# Mutating a minibinder against a putative gamma-glutamylcyclotransferase

The target was a putative gamma-glutamylcyclotransferase from Elaphomyces granulatus, possibly a single domain of it. Its site combined a strand surface bearing charged and aliphatic side chains with an aromatic-rich loop near the N-terminus.

Target sequence: MTMPQPSHMGGDLWEPDPNFDYNAFHKELYFFYGTIMDSSMIAKVLDLRERPVLRPAKITGYKCMLWGPYPALIDAPDKVVHGVVYEVQSPKEKRCLQEYETDHYREESCLIQLEDGTEKIGRTFKWNEDFSLLREGSFDLKDWFEKLEQELISRYICQTVSSLVS

Starting binder, 79 residues in three helices: PSVEQQLFFVQQNLQDYRRLYRIARAKGKPKLAGELKELIRQALMKLQGILSDNGMSVSDLPEDYQRLVAEMKRILREP

Predicted structure:
Amino acid sequence: MTMPQPSHMGGDLWEPDPNFDYNAFHKELYFFYGTIMDSSMIAKVLDLRERPVLRPAKITGYKCMLWGPYPALIDAPDKVVHGVVYEVQSPKEKRCLQEYETDHYREESCLIQLEDGTEKIGRTFKWNEDFSLLREGSFDLKDWFEKLEQELISRYICQTVSSLVS
Amino acid sequence: PSVEQQLFFVQQNLQDYRRLYRIARAKGKPKLAGELKELIRQALMKLQGILSDNGMSVSDLPEDYQRLVAEMKRILREP
Repeated sequence: MTMPQPSHMGGDLWEPDPNFDYNAFHKELYFFYGTIMDSSMIAKVLDLRERPVLRPAKITGYKCMLWGPYPALIDAPDKVVHGVVYEVQSPKEKRCLQEYETDHYREESCLIQLEDGTEKIGRTFKWNEDFSLLREGSFDLKDWFEKLEQELISRYICQTVSSLVS
Repeated sequence: PSVEQQLFFVQQNLQDYRRLYRIARAKGKPKLAGELKELIRQALMKLQGILSDNGMSVSDLPEDYQRLVAEMKRILREP
């Protein structure tokens, strides 16, 4: 009958636990829906020796908008976004992700549904700026790479023409 | 990070876990709800560590933060 109750300290939560390291790193699942859904891109961004195997997944309650050529995740009840998951292995990898995404996006915890239907708690990057910067549209990774390739070819032609004139 | 940034990040995590916990309960997912309660517990332990290291208590936090902490404690008491 008389079970101990969780401690309720008026201005305090719990007694300090000397064995609890509140700064310890823990591996975390991250959901990607943009350019780093590509395994070569994630390997470059995270400075990995090999391209990782990324698992297909989805999240509910979000939709993608566009910020220029990039997708931007916002809240949208009952909407679904498809992407991939990667388990971040180290503080270095986490910093690399944060630097790649910049302050335009905010990390948020989310429920990630894997292909087998299991749900996992993980993180994603959600739009963190003025919504007036966003446009309706859909992000297509293949189309994004095709546009990047076209831009690089155009620069090469321009540089080659400049060399011939000089 | 500054003490203010550390407190802000913990606050954000608690808000996220509360939202996900409510979803897990509404869907009748007790295993997922239990995992979120464990994440809430760990975040509260982190909050206590930050406050203790800086000579602060929960009463030094803004009122909305204090209400959030009280709500987290109520969630941890739920079956």

Binder helix 1 lay against the target strands around E108 and S109, while helix 2 ran from target I121 to the loop residues W14, F20 and Y22. All structures and outcomes here are computed predictions, unverified by measurement.

## Step 1: L20->G and R77->F

The L20->G and R77->F changes were predicted to hurt binding severely. Binder L20 had rested against target S109, C110 and L111, whereas R77 had no stable contact. The mutant could not be placed reliably on the target. Glycine may have cost both packing and helix stability, but its effect was not isolated.

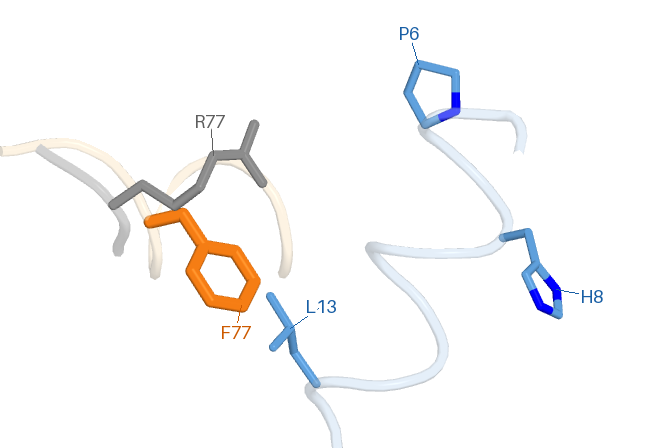
R77->F near target P6, H8 and L13, with the old side chain gray, the new one orange and target residues blue. Here and below, any dashes link polar atoms that lie close in one sampled model; the text goes by what most predictions agree on, which may be fewer bonds.

## Step 2: L20->K, M45->N and Q48->Y

Introduced into the starting binder, L20->K, M45->N and Q48->Y were neutral for predicted binding and were not kept. In a shifted pose, K20 traded leucine's packing for a salt bridge to target E108 and hydrogen bonds to Y62 and the S109 backbone. Binder N45 reached the target D17 backbone, and Y48 covered target W14 and P16. These new contacts brought no net gain.

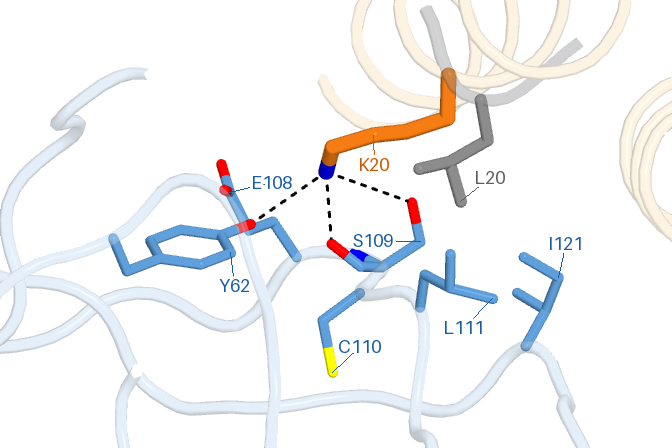
L20->K beside target Y62, E108 and S109.

## Step 3: M45->N and Q48->Y

Our model estimated that M45->N and Q48->Y boosted binding, and this design became the current lead. On helix 2, N45 retained methionine's contact with target F20 and added a hydrogen bond to the D17 backbone. Y48 extended glutamine's contact with target W14 to P16. As the pose shifted, binder R41 met target W14 and binder Q42 met target F20.

An amide suits exposed backbone, and an aromatic ring suits tryptophan and proline, so either mutation could have contributed. The comparison also suggested that K20 had cancelled their benefit in step 2.

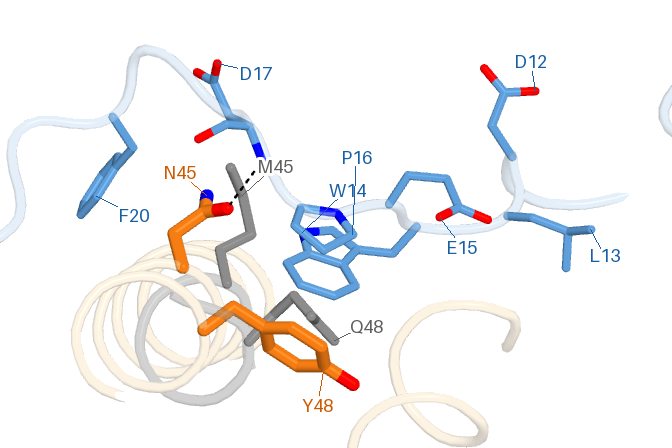
M45->N and Q48->Y beside target W14, P16, D17 and F20.

## Step 4: P1->Q and L20->K

P1->Q with L20->K weakened predicted binding and was dropped. Binder position 1 had no lasting contact in either form. K20 again replaced packing with polar bonds to target Y62, E108 and S109, while binder R19 lost its hydrogen bond to the target S109 backbone and approached the like-charged K126. Those costs may have outweighed the new bonds.

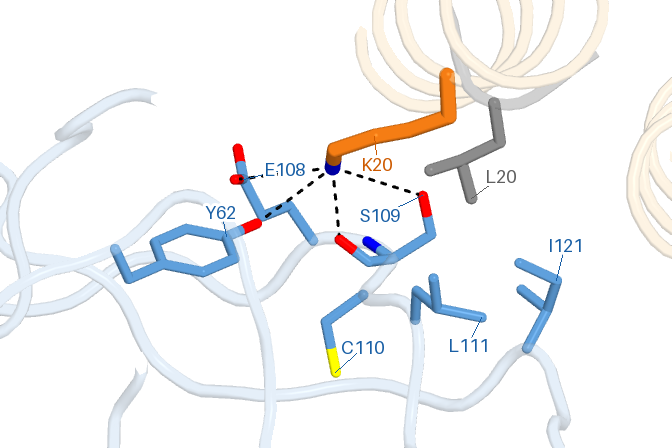
L20->K among target Y62, E108, S109 and C110.

## Step 5: R19->E, L20->M and G49->A

R19->E, L20->M and G49->A made the modelled design bind far worse than the current lead. M20 extended its packing to target L111 and I121, and A49 settled against target Y22. However, reversing the charge at binder position 19 removed a salt bridge to target E108 and a hydrogen bond to the S109 backbone, plausibly the main damage.

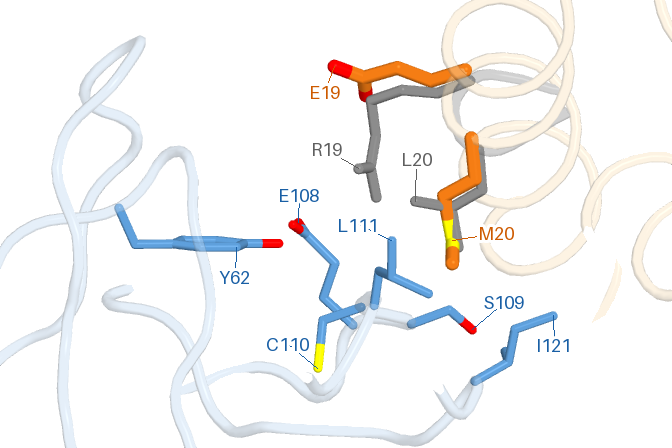
L20->M and R19->E near target E108, S109, L111 and I121.

## Step 6: Q12->Y, N13->D and L36->Y

The Q12->Y, N13->D and L36->Y changes greatly hurt computed binding and were set aside. Y12 lay against target R106 and hydrogen-bonded to E108, D13 turned a hydrogen bond with target R123 into a salt bridge, and Y36 stayed on target I121. Binder R19 lost its backbone bond to target S109, and binder L20 left target C110. Helix 1 may have been displaced, though the contacts hardly explained so large a drop.

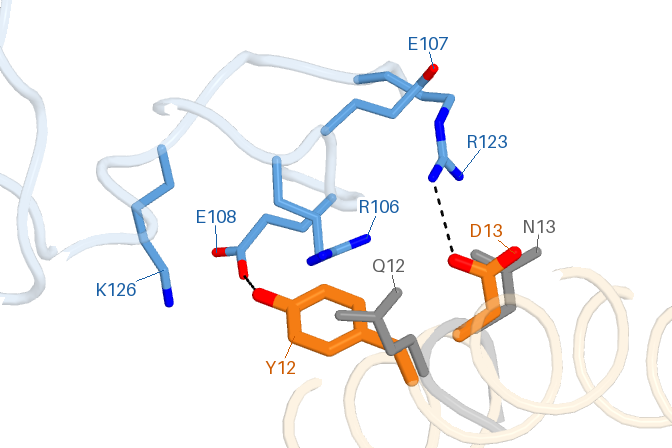
Q12->Y and N13->D beside target R106, E108 and R123.

## Step 7: L20->K, L32->I and L36->Y

Introduced together, L20->K, L32->I and L36->Y were a predicted improvement for binding, and the result became the current lead. K20 exchanged packing for bonds to target Y62, E108 and the S109 backbone. I32 kept target L111 but released I121. Y36 retained target I121 and added packing and a hydrogen bond at S109.

Lysine had not helped with leucines at binder positions 32 and 36, so its value appeared to depend on its neighbours. Perhaps tyrosine supplied the packing that lysine gave up.

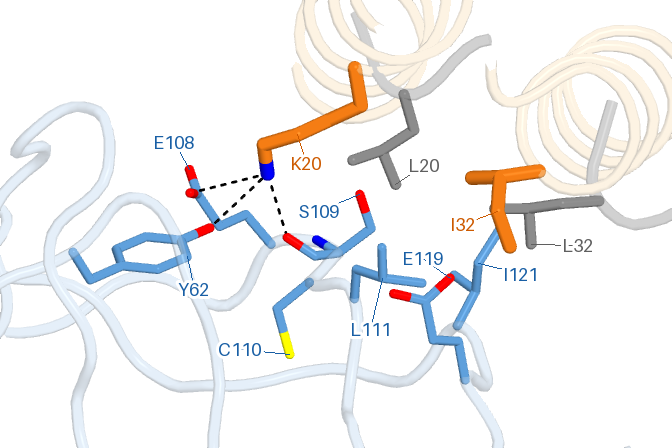
L20->K and L32->I near target Y62, E108, L111 and I121.

## Step 8: F9->N, S52->R and R77->F

Our model estimated that F9->N, S52->R and R77->F left binding about the same, so the current lead stood. From previously unengaged positions, N9 grazed target R106 and R52 hydrogen-bonded to the target P18 backbone. On helix 3, F77 exchanged arginine's salt bridge with target D12 for packing against G11, L13 and W14, possibly an even trade.

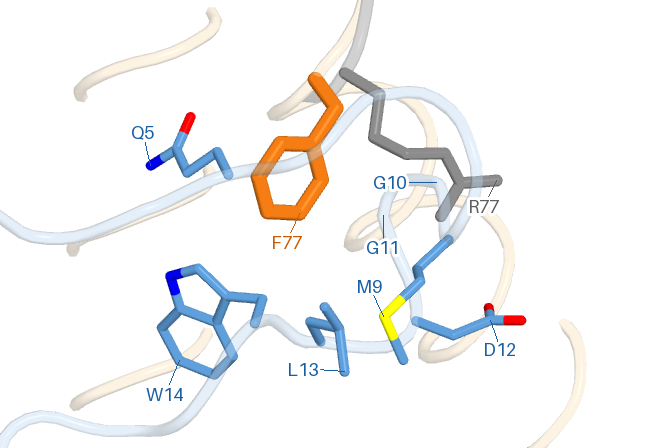
R77->F beside target G11, D12, L13 and W14.

## Step 9: E4->P and Q12->L

E4->P with Q12->L weakened modelled binding and was discarded. Like glutamine, L12 leaned on target R106, and binder position 4 still had no steady partner. Elsewhere, binder E35 left target I121. Proline may have disturbed the start of helix 1, but the contacts offered little explanation.

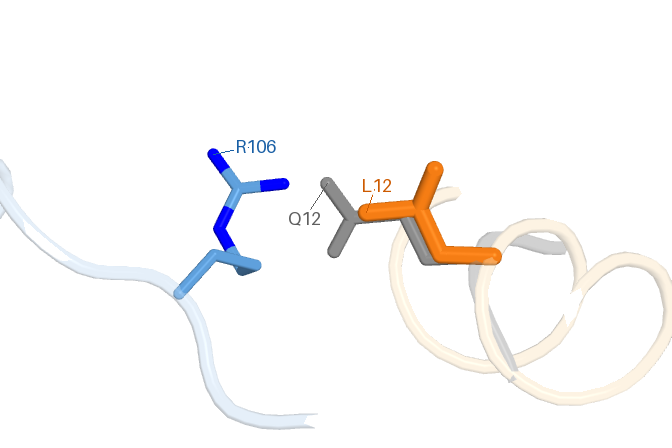
Q12->L next to target R106.

## Step 10: Q6->R, L44->P and I50->T

With Q6->R, L44->P and I50->T, the design was expected to bind far worse and was not retained. R6 stayed peripheral, and T50 nearly lost isoleucine's contact with target Y22. P44 spread from target W14 to E15 and P16, but binder R41 and Q42 lost their packing on the target loop. A proline within helix 2 probably distorted it.

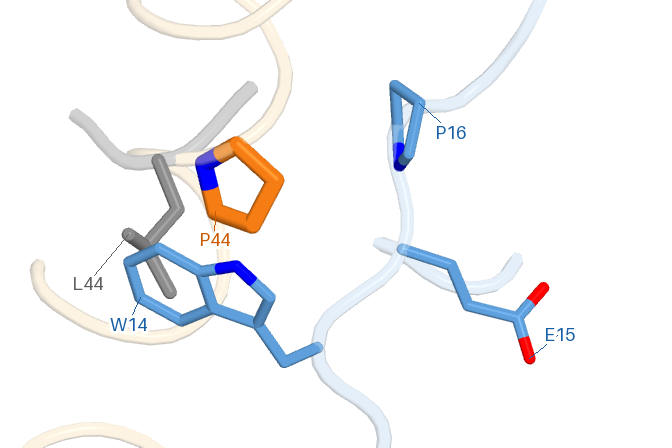
L44->P against target W14, E15 and P16.

## Step 11: Q12->L, N13->D and R77->Q

The Q12->L, N13->D and R77->Q changes were neutral for predicted binding and were not adopted. L12 stayed on target R106, D13 formed a salt bridge with target R123, and Q77 gave up the one with target D12. Tolerance of L12 here pointed toward proline as the problem in step 9.

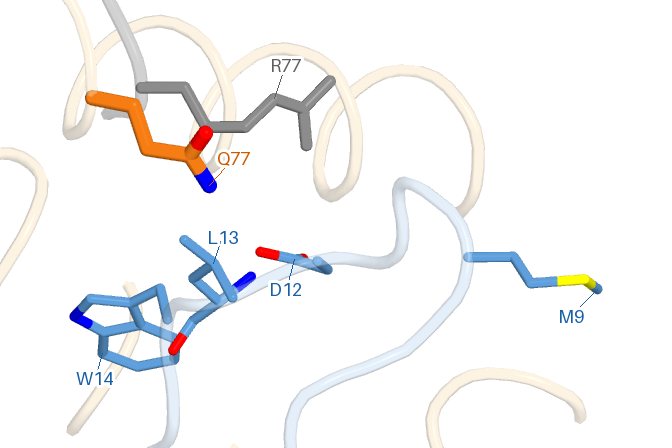
R77->Q near target D12, L13 and W14.

## Step 12: N13->D and Q42->N

Introduced into the current lead, N13->D and Q42->N made little difference to computed binding and were left out. The shorter N42 still reached target F20. D13 replaced a hydrogen bond to target R123 with a salt bridge, whose benefit may have been offset by the cost of stripping water from a charge.

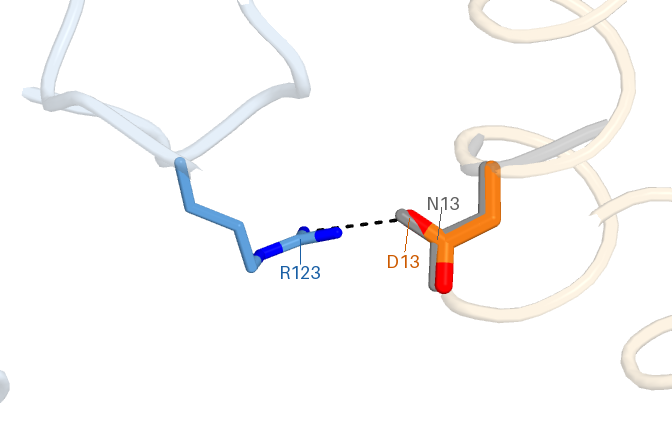
N13->D next to target R123.

## Step 13: Q12->Y and Q42->N

Our model estimated that Q12->Y and Q42->N did not appreciably change binding, and the current lead remained. Y12 kept target R106 and added packing and a hydrogen bond at E108, while N42 held target F20. Binder E35 left target I121. Both Y12 and D13 had now been tolerated separately, suggesting that the drop in step 6 depended on their combination or surroundings.

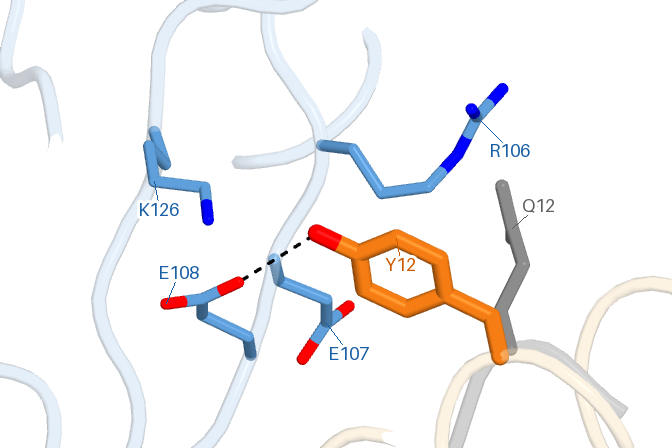
Q12->Y beside target R106 and E108.

## Step 14: Y36->L, N45->M and L47->A

Y36->L, N45->M and L47->A weakened predicted binding and were rejected. L36 kept target I121 but lost S109. M45 lay against target W14, D17 and F20 without asparagine's backbone hydrogen bond. This supported a role for both polar groups, although shrinking binder L47, which had no stable target contact, could also have loosened the fold.

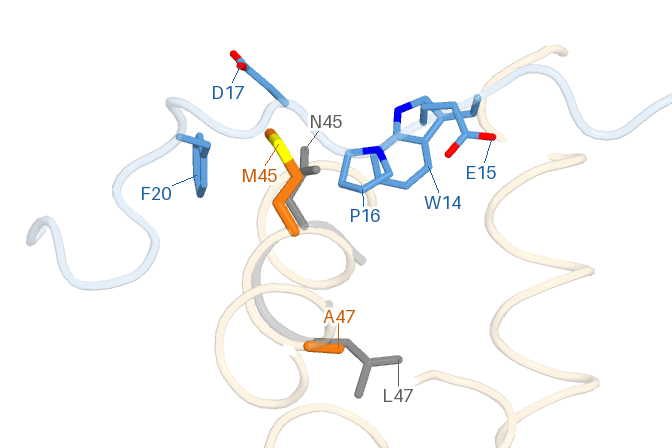
N45->M and L47->A with target W14, D17 and F20.

## Step 15: R41->M, N45->V and K73->I

R41->M, N45->V and K73->I made the design bind far worse in the prediction, leaving the current lead in place. Binder R41 and K73 had both touched target W14, and N45 had engaged target D17 and F20. No dependable pose emerged, so the cause was uncertain. Valine lacks the hydrogen-bonding amide, which may have contributed.

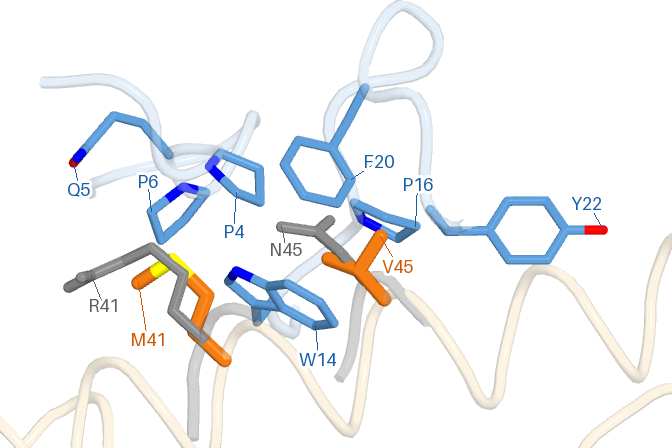
N45->V and R41->M with target W14, P16 and F20.

## Step 16: D16->E, E35->S and N45->D

The D16->E, E35->S and N45->D changes sharply hurt modelled binding and were dropped. Each position kept its target partners: E108 and S109 for E16, I121 for S35, and D17 and F20 for D45. Yet binder N13, Y17 and R19 lost contacts with target R123, S109 and D75, respectively. The longer E16 may have shifted helix 1, and D45 placed a negative charge near the target's acidic loop.

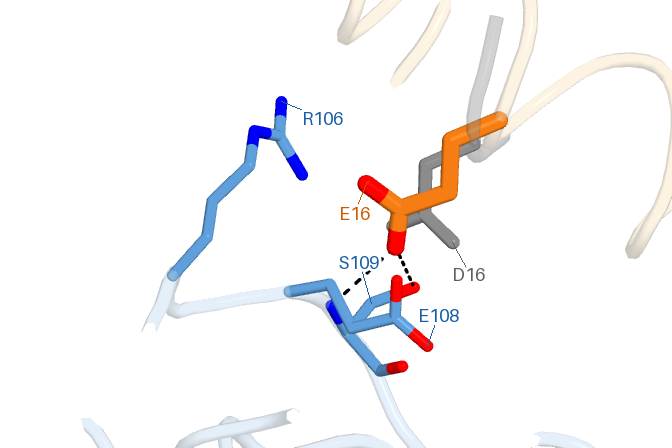
D16->E beside target R106, E108 and S109.

## Step 17: D16->K, R19->K and Y36->W

Introduced together, D16->K, R19->K and Y36->W were a large setback for predicted binding. K16 replaced a like-charge pairing with a salt bridge to target E108, but lost the hydrogen bonds to S109. K19 lost arginine's salt bridges to target D75 and E108. W36 added packing on target C110 but no longer hydrogen-bonded to S109. The existing polar network apparently mattered more than relieving one repulsion.

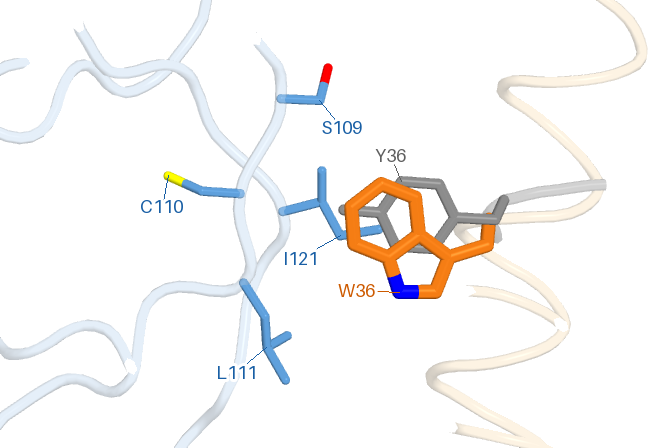
Y36->W near target S109, C110 and I121.

## The final design

The best design came from step 7 and carried L20->K, L32->I, L36->Y, M45->N and Q48->Y. It was predicted to bind better than the start, with a confidently modelled interface.

Final sequence: PSVEQQLFFVQQNLQDYRRKYRIARAKGKPKIAGEYKELIRQALNKLYGILSDNGMSVSDLPEDYQRLVAEMKRILREP

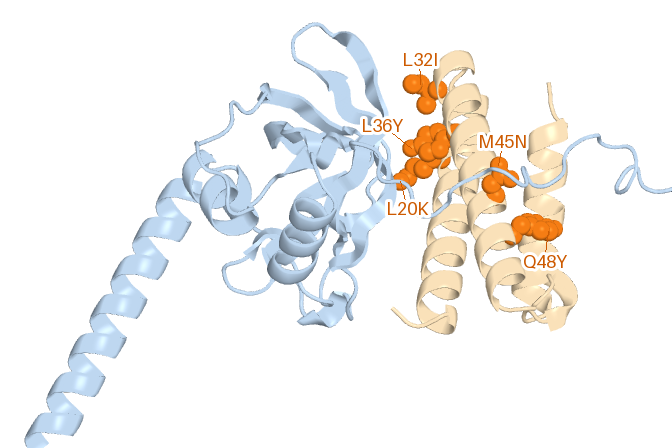
The final complex, with the target pale blue, the binder pale orange and side chains that differ from the start as orange spheres.

## What this target wants from a binder

At the strands, the predictions favored a polar network: binder D16 hydrogen-bonding to target S109, binder R19 pairing with target D75 and E108, and binder K20 reaching target Y62 and E108. K20 was favored only alongside I32 and Y36, which with L39 covered target L111 and I121.

At the loop, they favored a small neutral amide at binder position 45 for the target D17 backbone, together with tyrosine at 48 for target W14 and P16. Hydrophobic binder L44 and I50 covered target W14 and Y22.

In the final design, binder positions 12, 13, 42 and 77 tolerated substitutions without gain. The predictions disfavored designs with proline or glycine introduced into the interface helices, or with D16, R19 or N45 replaced, although each warning rested on combined mutations. Added contacts seldom helped when established ones were lost.